# Swapping side chains in a nanobody against a CBS domain protein

The target is a CBS domain-containing protein from the Terrabacteria group.

Target sequence: MAARRAGGPNRRGDGTGRDGRNRPACRFPKSAGGCIVGVMATVGEVMSTSLHYVNPTTTVGEAVALMAQHRIGSTLVMEGTRLAGIFTERDTVRALSNSHDAPAHEVSSWMTPDPMTVSPEDSVDSALKTMLDHNFRHLPVMQGGEVVGIVSIRDLARA

Starting nanobody, numbered sequentially along the chain: DVQLVESGGGLVQPGGSLRLSCAYSGSIYGIISMDWYRQAPGKERELVAGIDLDSVLGADSTNYADSVKGRFTISRDSAKNTVYLQMNSLKPEDTAVYYCNALKIADKEVYDYWGQGTQVTVSS

Folding the sequences together gives this model.
């Protein structure tokens, strides 16, 4: 009995709300009726803290190998302590579509430089809106000038 | 808009195997992941396994709860619009109703859809 969701939001019926019809599922548009934005999970509660990174001169091939090894869809690109960018599997596809020798290119040529970030205290809903508005699937999480995590759209949608 | 139909549950002895199926249909463009959840009596629903349908690399498109890693395998047959959960080496603690879930993005909105569930019982 999976009632179809109208207006589609990610719902936090965890624990008690598995009953389907009890869905205050109004994360988004008013078309589903008004909703209560109750207690929200934060980015810090759903982010991955298992960080993996490369430097700007790392090759696309090396970065892909790291992503495959750790079963991740993106890696941070760090220049010393500075977050220089984020390199993703979508960047890999774009690079290969443009050049058959892309695996020898540096990630800095294909990464998203100076990416948008979120903080651990941000709500899941606000971070998800940022991703949807900018067509991002991953965002670095920053606290006090440091990268402390990475969050994916699936992490946010599941919360 | 999206319909999910689970099948394949049943009663099985400890150490046995079952294969669950989740057929998805309807307006399926924009589905980014499909997941299996389970809920045992008196417990909260928990994620069991997920498969990323938005991944372009393929090989890292799956994830598993620690309690099932190595025993369960999620897979997809795109031609049949079906996601499977192969469950091997079943234990009594795996007894639960198993639900299929789909996450979809359309028009800057996130939607999730749930199947009705299929019972898995592991008992001697």
């Amino acid at each position: 009995m999976a009632a179809r969701r109208a207006g589609g939001p990610n719902r936090r019926g965890d624990g008690t709300g598995r009953d389907g019809r009890n869905r205050p599922a109004c994360r988004f548009p008013k078309s589903a009726g008004g909703c209560i934005v109750g207690v929200m999970a934060t980015v810090g509660e759903v982010m991955s803290t298992s960080l993996h990174y490369v430097n700007p001169t790392t090759t696309v091939g090396e970065a892909v190998a790291l992503m495959a090894q750790h079963r991740i869809g993106s890696t941070l690109v760090m220049e010393g302590t500075r977050l220089a960018g984020i390199f993703t599997e979508r960047d890999t596809v774009r690079a290969l579509s443009n050049s058959h020798d892309a695996p020898a290119h540096e990630v800095s040529s294909w990464m998203t430089p100076d990416p948008m970030t979120v903080s651990p205290e941000d709500s899941v809903d606000s971070a998800l809106k940022t991703m949807l508005d900018h067509n991002f699937r991953h965002l670095p999480v920053m606290q006090g000038g440091e990268v402390v995590g990475i969050v994916s759209i699936r992490d946010l949608a599941r919360a | 808009d999206v319909q999910l139909v689970e099948s394949g549950g049943g009663l099985v002895q400890p150490g046995g195997s079952l294969r669950l199926s989740c057929a998805y249909s309807g307006s399926i463009y924009g589905i980014i992941s499909m997941d299996w959840y389970r809920q045992a009596p008196g417990k909260e629903r928990e994620l069991v396994a997920g498969i990323d349908l938005d991944s372009v690399l393929g090989a890292d498109s799956t994830n598993y709860a620690d309690s099932v890693k190595g025993r369960f395998t999620i897979s997809r047959d795109s031609a049949k619009n079906t996601v499977y959960l192969q469950m091997n080496s079943l234990k009594p603690e795996d007894t639960a109703v198993y639900y299929c879930n789909a996450l979809k993005i359309a028009d800057k909105e996130v939607y999730d859809y749930w199947g009705q569930g299929t019972q898995v019982t592991v008992s001697s």

Every structure and binding outcome here comes from computational prediction rather than measurement.

## The loops facing target E89, R154 and R158

Q: Binder D35 forms a salt bridge with target R158, and binder V110 rests against target L128 and L132. What does D35→G + V110→L do?

A: The pair is predicted to be neutral, so the starting design remains the running best. G35 has no stable contact, and L110 moves to target A157. A new hydrogen bond from binder S33 to target R158 may offset the lost bridge.

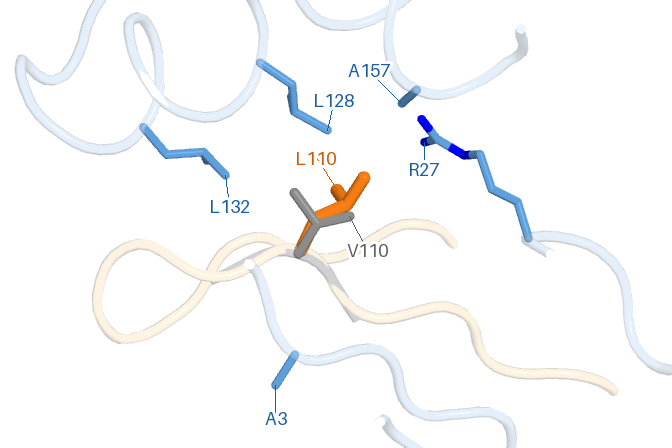
V110→L near target L128, L132 and A157, with the old side chain gray, the new orange and the target blue. Here and below, any dashes link polar atoms that lie close in one sampled model; some don't hold up in repeat predictions, and the text doesn't count them.

Q: Binder S55 hydrogen-bonds to target E89, while binder Y111 and Y113 lack lasting contacts. How does S55→V + Y111→L + Y113→F fare?

A: Computed binding goes down, and no reliable complex emerges. Valine cannot make serine's side-chain hydrogen bond, but any of the swaps could be responsible.

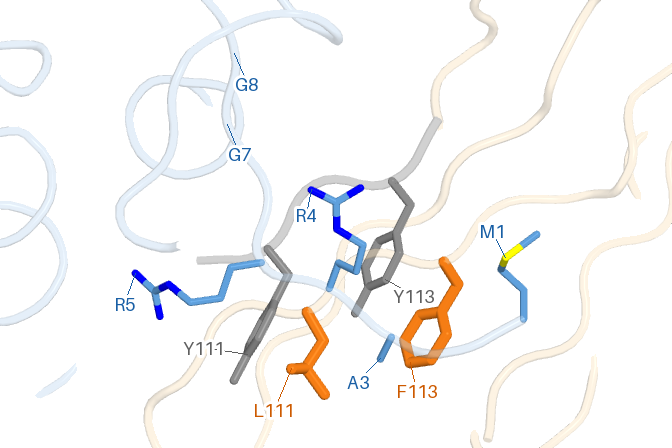
Y111→L + Y113→F near target R4, R5 and G7.

Q: Binder A106, in CDR3, has no steady partner. What follows from A106→R?

A: Predicted affinity is about the same, and the swap is dropped. Arginine finds no partner either, which may explain the tie, although binder S61 gains a hydrogen bond to the backbone of target R71.

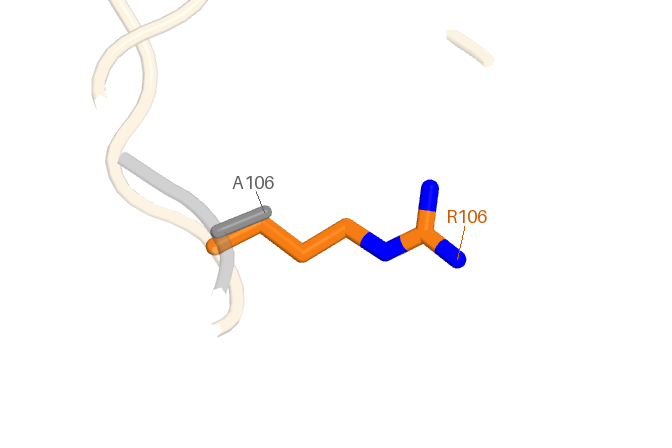
A106→R, with no target residue close enough to draw.

Q: Binder L57 lies against target E89 and makes a backbone hydrogen bond to it; binder L103 touches target A157. What about L57→H + L103→W?

A: Predicted affinity is far lower. The binder cannot be placed reliably, so contacts offer no explanation.

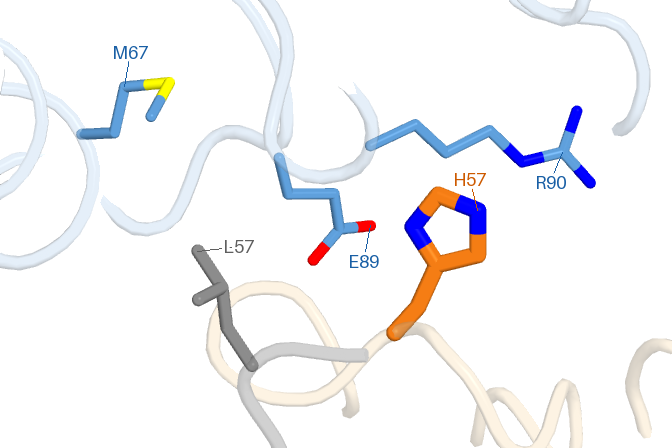
L57→H near target M67, E89 and R90.

Q: Binder I32 grazes target I153 and R154, binder S55 hydrogen-bonds to target E89, and binder K108 brushes target L132 and D133. How does I32→W + S55→T + K108→R do?

A: It is predicted to be strongly deleterious, leaving no trustworthy pose. Tryptophan's bulk is one possible cause, but it is not tested alone.

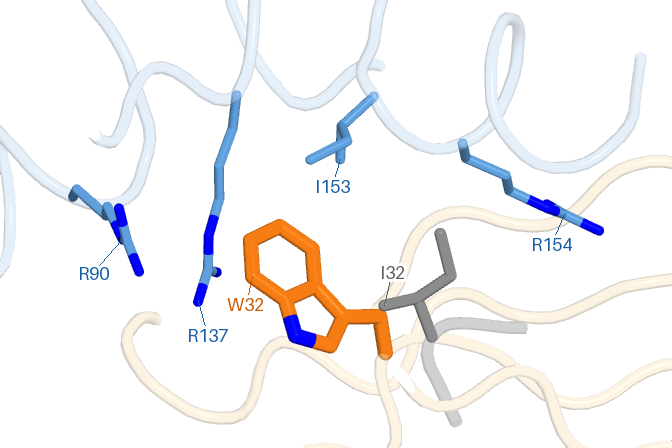
I32→W near target R137, I153 and R154.

Q: Binder S33 and D52 both lean on target R154, and D52 adds a salt bridge. What comes of S33→L + D52→A?

A: Computed binding holds level, and the running best stays. L33 meets target R158, while A52 still touches target R154. Binder D54 takes over the bridge, which may make the charge at position 52 dispensable.

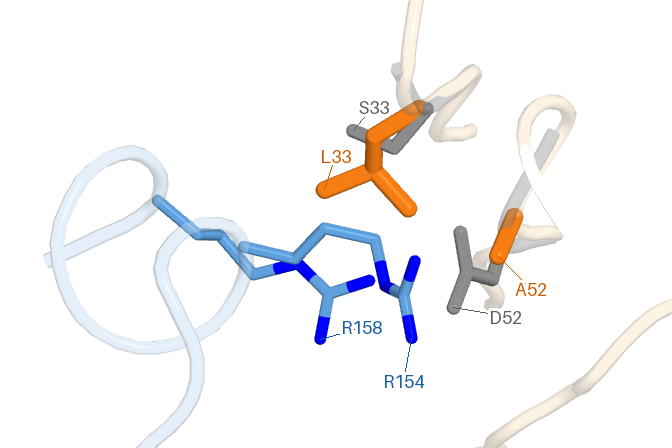
S33→L + D52→A beside target R154 and R158.

## CDR2 and target E89, V93 and R137

Q: Binder D54 pairs with target R137. Binder V56 contacts target V93 and E89, with a backbone hydrogen bond to the latter, and binder A106 has no partner. What does D54→E + V56→I + A106→R do?

A: Predicted affinity is higher, and all three swaps enter the running best. E54 keeps the salt bridge, and I56 keeps the backbone bond and the contact with target V93. Binder L47 reaches target R158, while binder D52 loses its bridge. R106 remains unpaired and is neutral alone, so the longer CDR2 side chains are the likelier cause, though they cannot be separated.

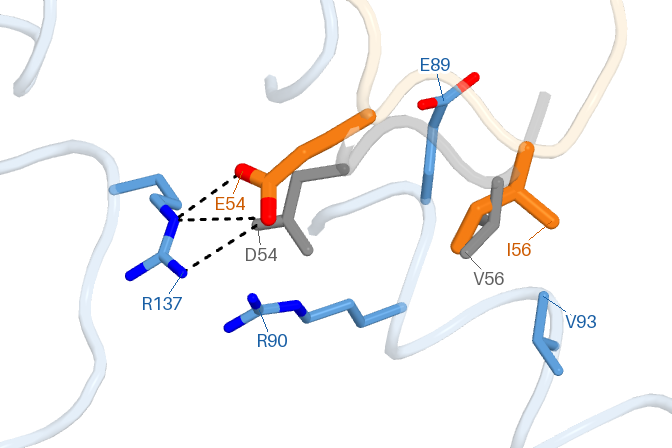
D54→E + V56→I among target E89, R90, V93 and R137.

Q: Binder I51 and S55 now just skim target R154 and E89, respectively, and binder Y113 has no stable contact. How does I51→D + S55→T + Y113→W compare?

A: It is inferior by the score. W113 reaches target G7, but D51 and T55 hardly engage. Binder D52 regains its bridge to target R154, while binder N63 loses its hydrogen bond there, possibly a poor trade.

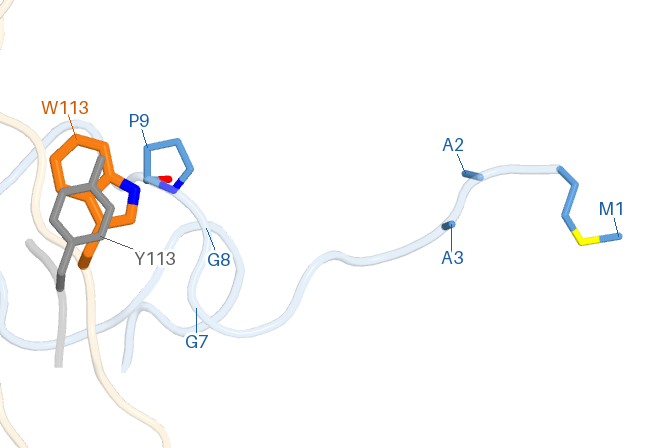
Y113→W near target G7, G8 and P9.

Q: Binder S55 brushes target E89, binder L57 sits on target E89 and T92, and binder I105 sits on target L132. What about S55→T + L57→I + I105→S?

A: Computed binding goes down sharply, with no dependable pose. Reshaping one hydrophobic contact while making another polar may remove too much packing.

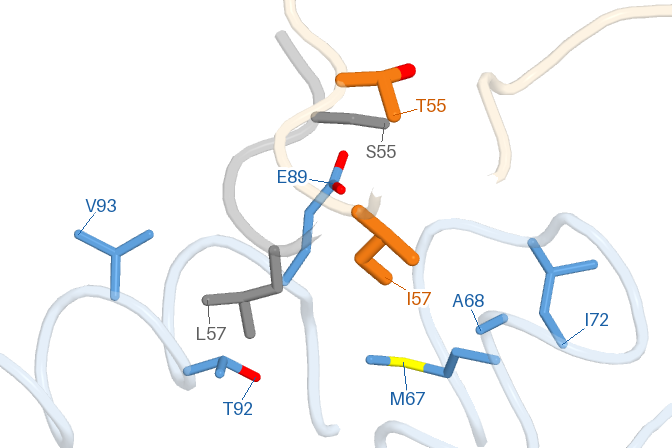
S55→T + L57→I near target E89, T92 and V93.

## Around target A157, R154 and E89

Q: Binder L103 rests on target A157. What is the effect of L103→H?

A: The swap is predicted to be beneficial and joins the running best. H103 touches the same alanine in a shifted pose, so the contacts do not explain the gain. A polar ring may better suit a site beside target R158.

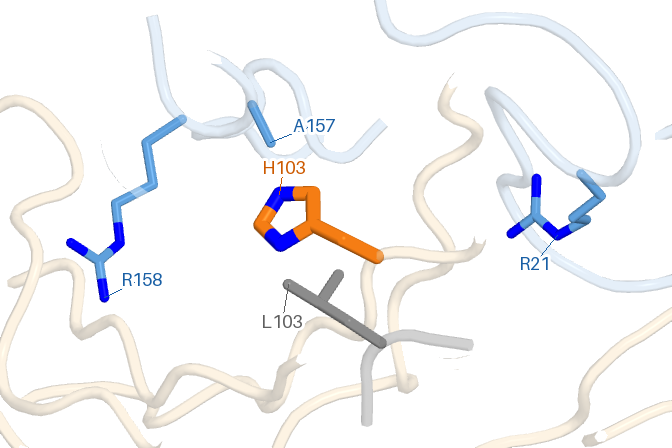
L103→H near target R21, A157 and R158.

Q: Binder S33 lies against target R154, and binder S55 grazes target E89. How does S33→N + S55→A fare?

A: The pair is computed to be unfavorable. Both positions keep their contacts, but binder G50 and N63 lose hydrogen bonds to target R154. That may outweigh new bonds from binder S61 and H103.

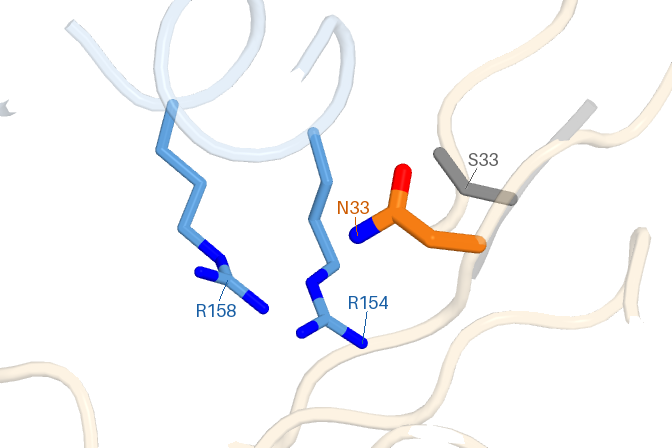
S33→N beside target R154 and R158.

Q: Binder L57 now touches target V64, T92 and E89, with a backbone hydrogen bond to E89, and binder H103 touches target A157. What does L57→S + H103→L do?

A: Predicted affinity is lower. S57 hydrogen-bonds to target E89 but gives up leucine's packing, and L103 stays on target A157. This round also undoes the earlier gain at 103, so serine's share is uncertain.

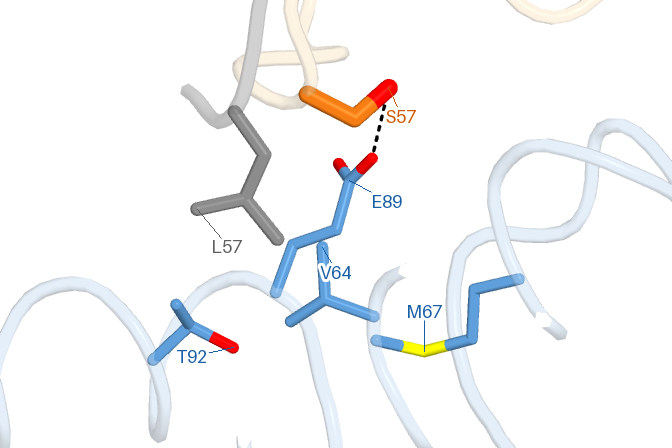
L57→S among target V64, M67, E89 and T92.

## CDR3 and the target's N-terminal stretch, L132 and R137

Q: Binder K104 makes no lasting contact. Does K104→R matter?

A: It is predicted to be neutral and is not kept. The charge is unchanged and arginine also finds no partner, which probably explains the tie.

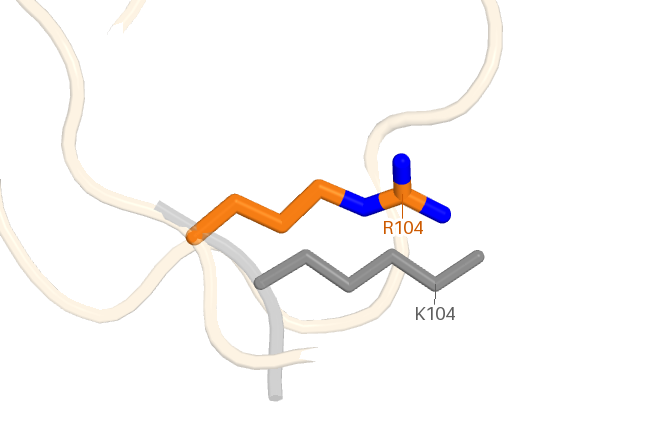
K104→R, with no target residue in drawing range.

Q: Binder S55 skims target E89, binder Y111 rests on target P24, and binder D112 brushes target R5, R23 and C26. What about S55→G + Y111→F + D112→S?

A: Computed binding goes down. All three new residues make only glancing contacts. Losing the tyrosine's packing, or a negative charge near arginines, may contribute.

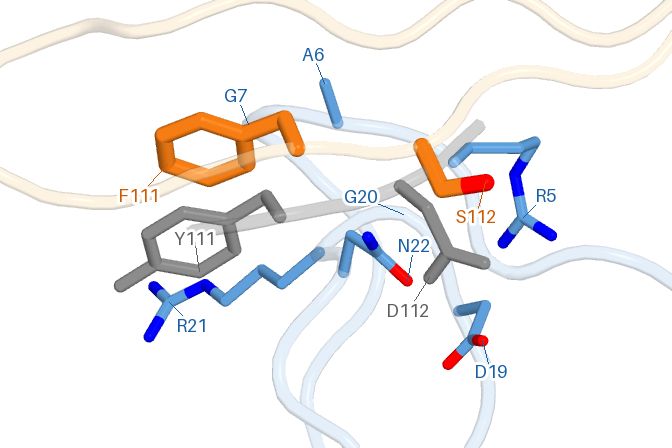
Y111→F + D112→S near target R5, D19, G20 and R21.

Q: Binder E54 now forms salt bridges with target R90 and R137. How does E54→Q do?

A: It is predicted to be deleterious. Q54 still lies against target R137 and hydrogen-bonds to it, but the bridges are gone. Glutamine is about the size of glutamate, so charge is probably what matters.

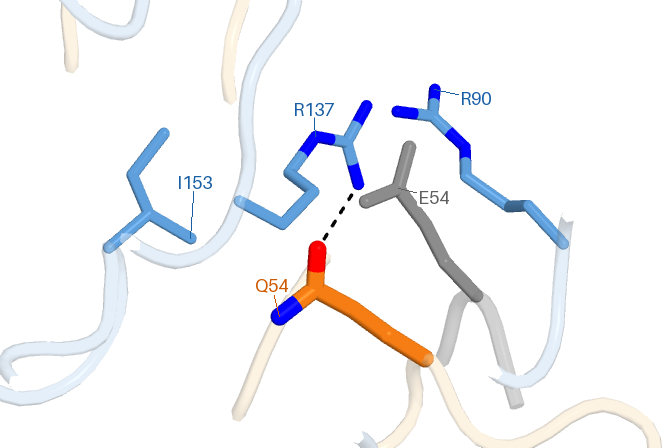
E54→Q near target R90, R137 and I153.

Q: Binder I105 contacts target L132, and binder D112 lightly touches target R5, R23 and C26. What follows from I105→T + D112→F?

A: The variant is inferior by the score. T105 stays on target L132, while F112 finds no steady partner. Threonine may be a poorer match for leucine, though the lost aspartate could also count.

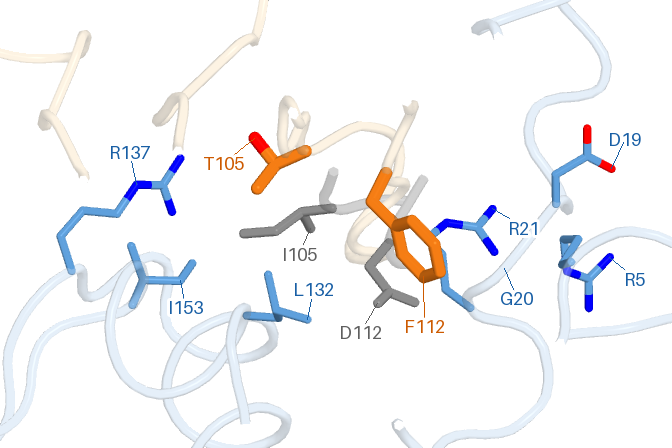
I105→T + D112→F near target R5, R21 and L132.

## CDR1 and CDR2 at target R154

Q: Binder S33 sits against target R154. What does S33→N do alone?

A: Predicted affinity is lower. N33 keeps the contact, but binder G50 and N63 again lose their hydrogen bonds to target R154, suggesting that the larger side chain disturbs this network.

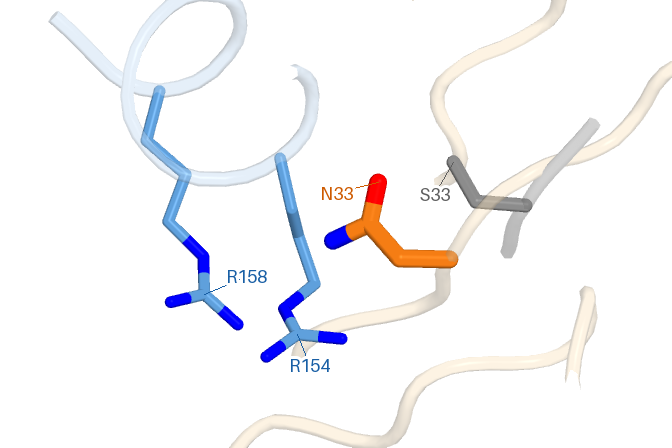
S33→N with target R154 and R158.

Q: Binder S33 and D52 both touch target R154, and D52 also lies near the like charge of target E89. How does S33→N + D52→N fare?

A: Computed binding goes up, and both swaps are kept. Both asparagines rest on target R154, and binder D60 settles onto target I72 and G73. Since S33→N alone is unfavorable, D52→N makes the difference in this pairing. It may relieve repulsion from target E89, although binder D60 now approaches that same charge.

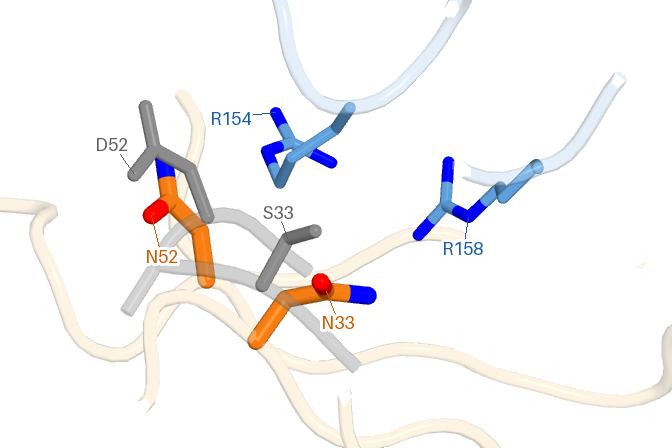
S33→N + D52→N with target R154 and R158.

## The whole interface

The overall best design carries S33→N + D52→N + D54→E + V56→I + L103→H + A106→R. Its predicted affinity is far higher than the starting design's, and its interface is modelled with moderate confidence.

Final sequence: DVQLVESGGGLVQPGGSLRLSCAYSGSIYGIINMDWYRQAPGKERELVAGINLESILGADSTNYADSVKGRFTISRDSAKNTVYLQMNSLKPEDTAVYYCNAHKIRDKEVYDYWGQGTQVTVSS

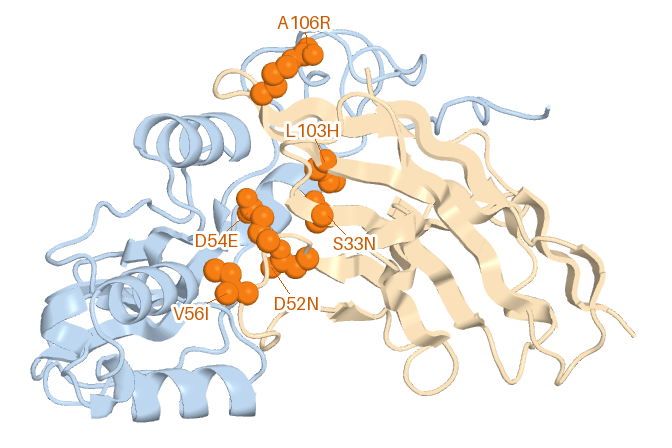
The final complex, with the target pale blue, the binder pale orange and the changed side chains as orange spheres.

In the binder's CDR2, the predictions favor an acid at 54 for target R137, and hydrophobic I56 and L57 against target E89, T92 and V93. At target R154, they favor a neutral asparagine at binder position 52 when 33 is also asparagine. Binder D35 and L47 meet target R158, and histidine is preferred to leucine at binder position 103, beside target A157. Aliphatic binder I105 and V110 cover the patch formed by target L128 and L132.

The predictions argue against removing the charge at 54 or introducing N33 alone. Every round that replaces binder S55 or L57, or makes 105 polar, also lowers computed binding, though always alongside other swaps. Adding arginine at the unengaged positions 104 and 106 changes little by itself.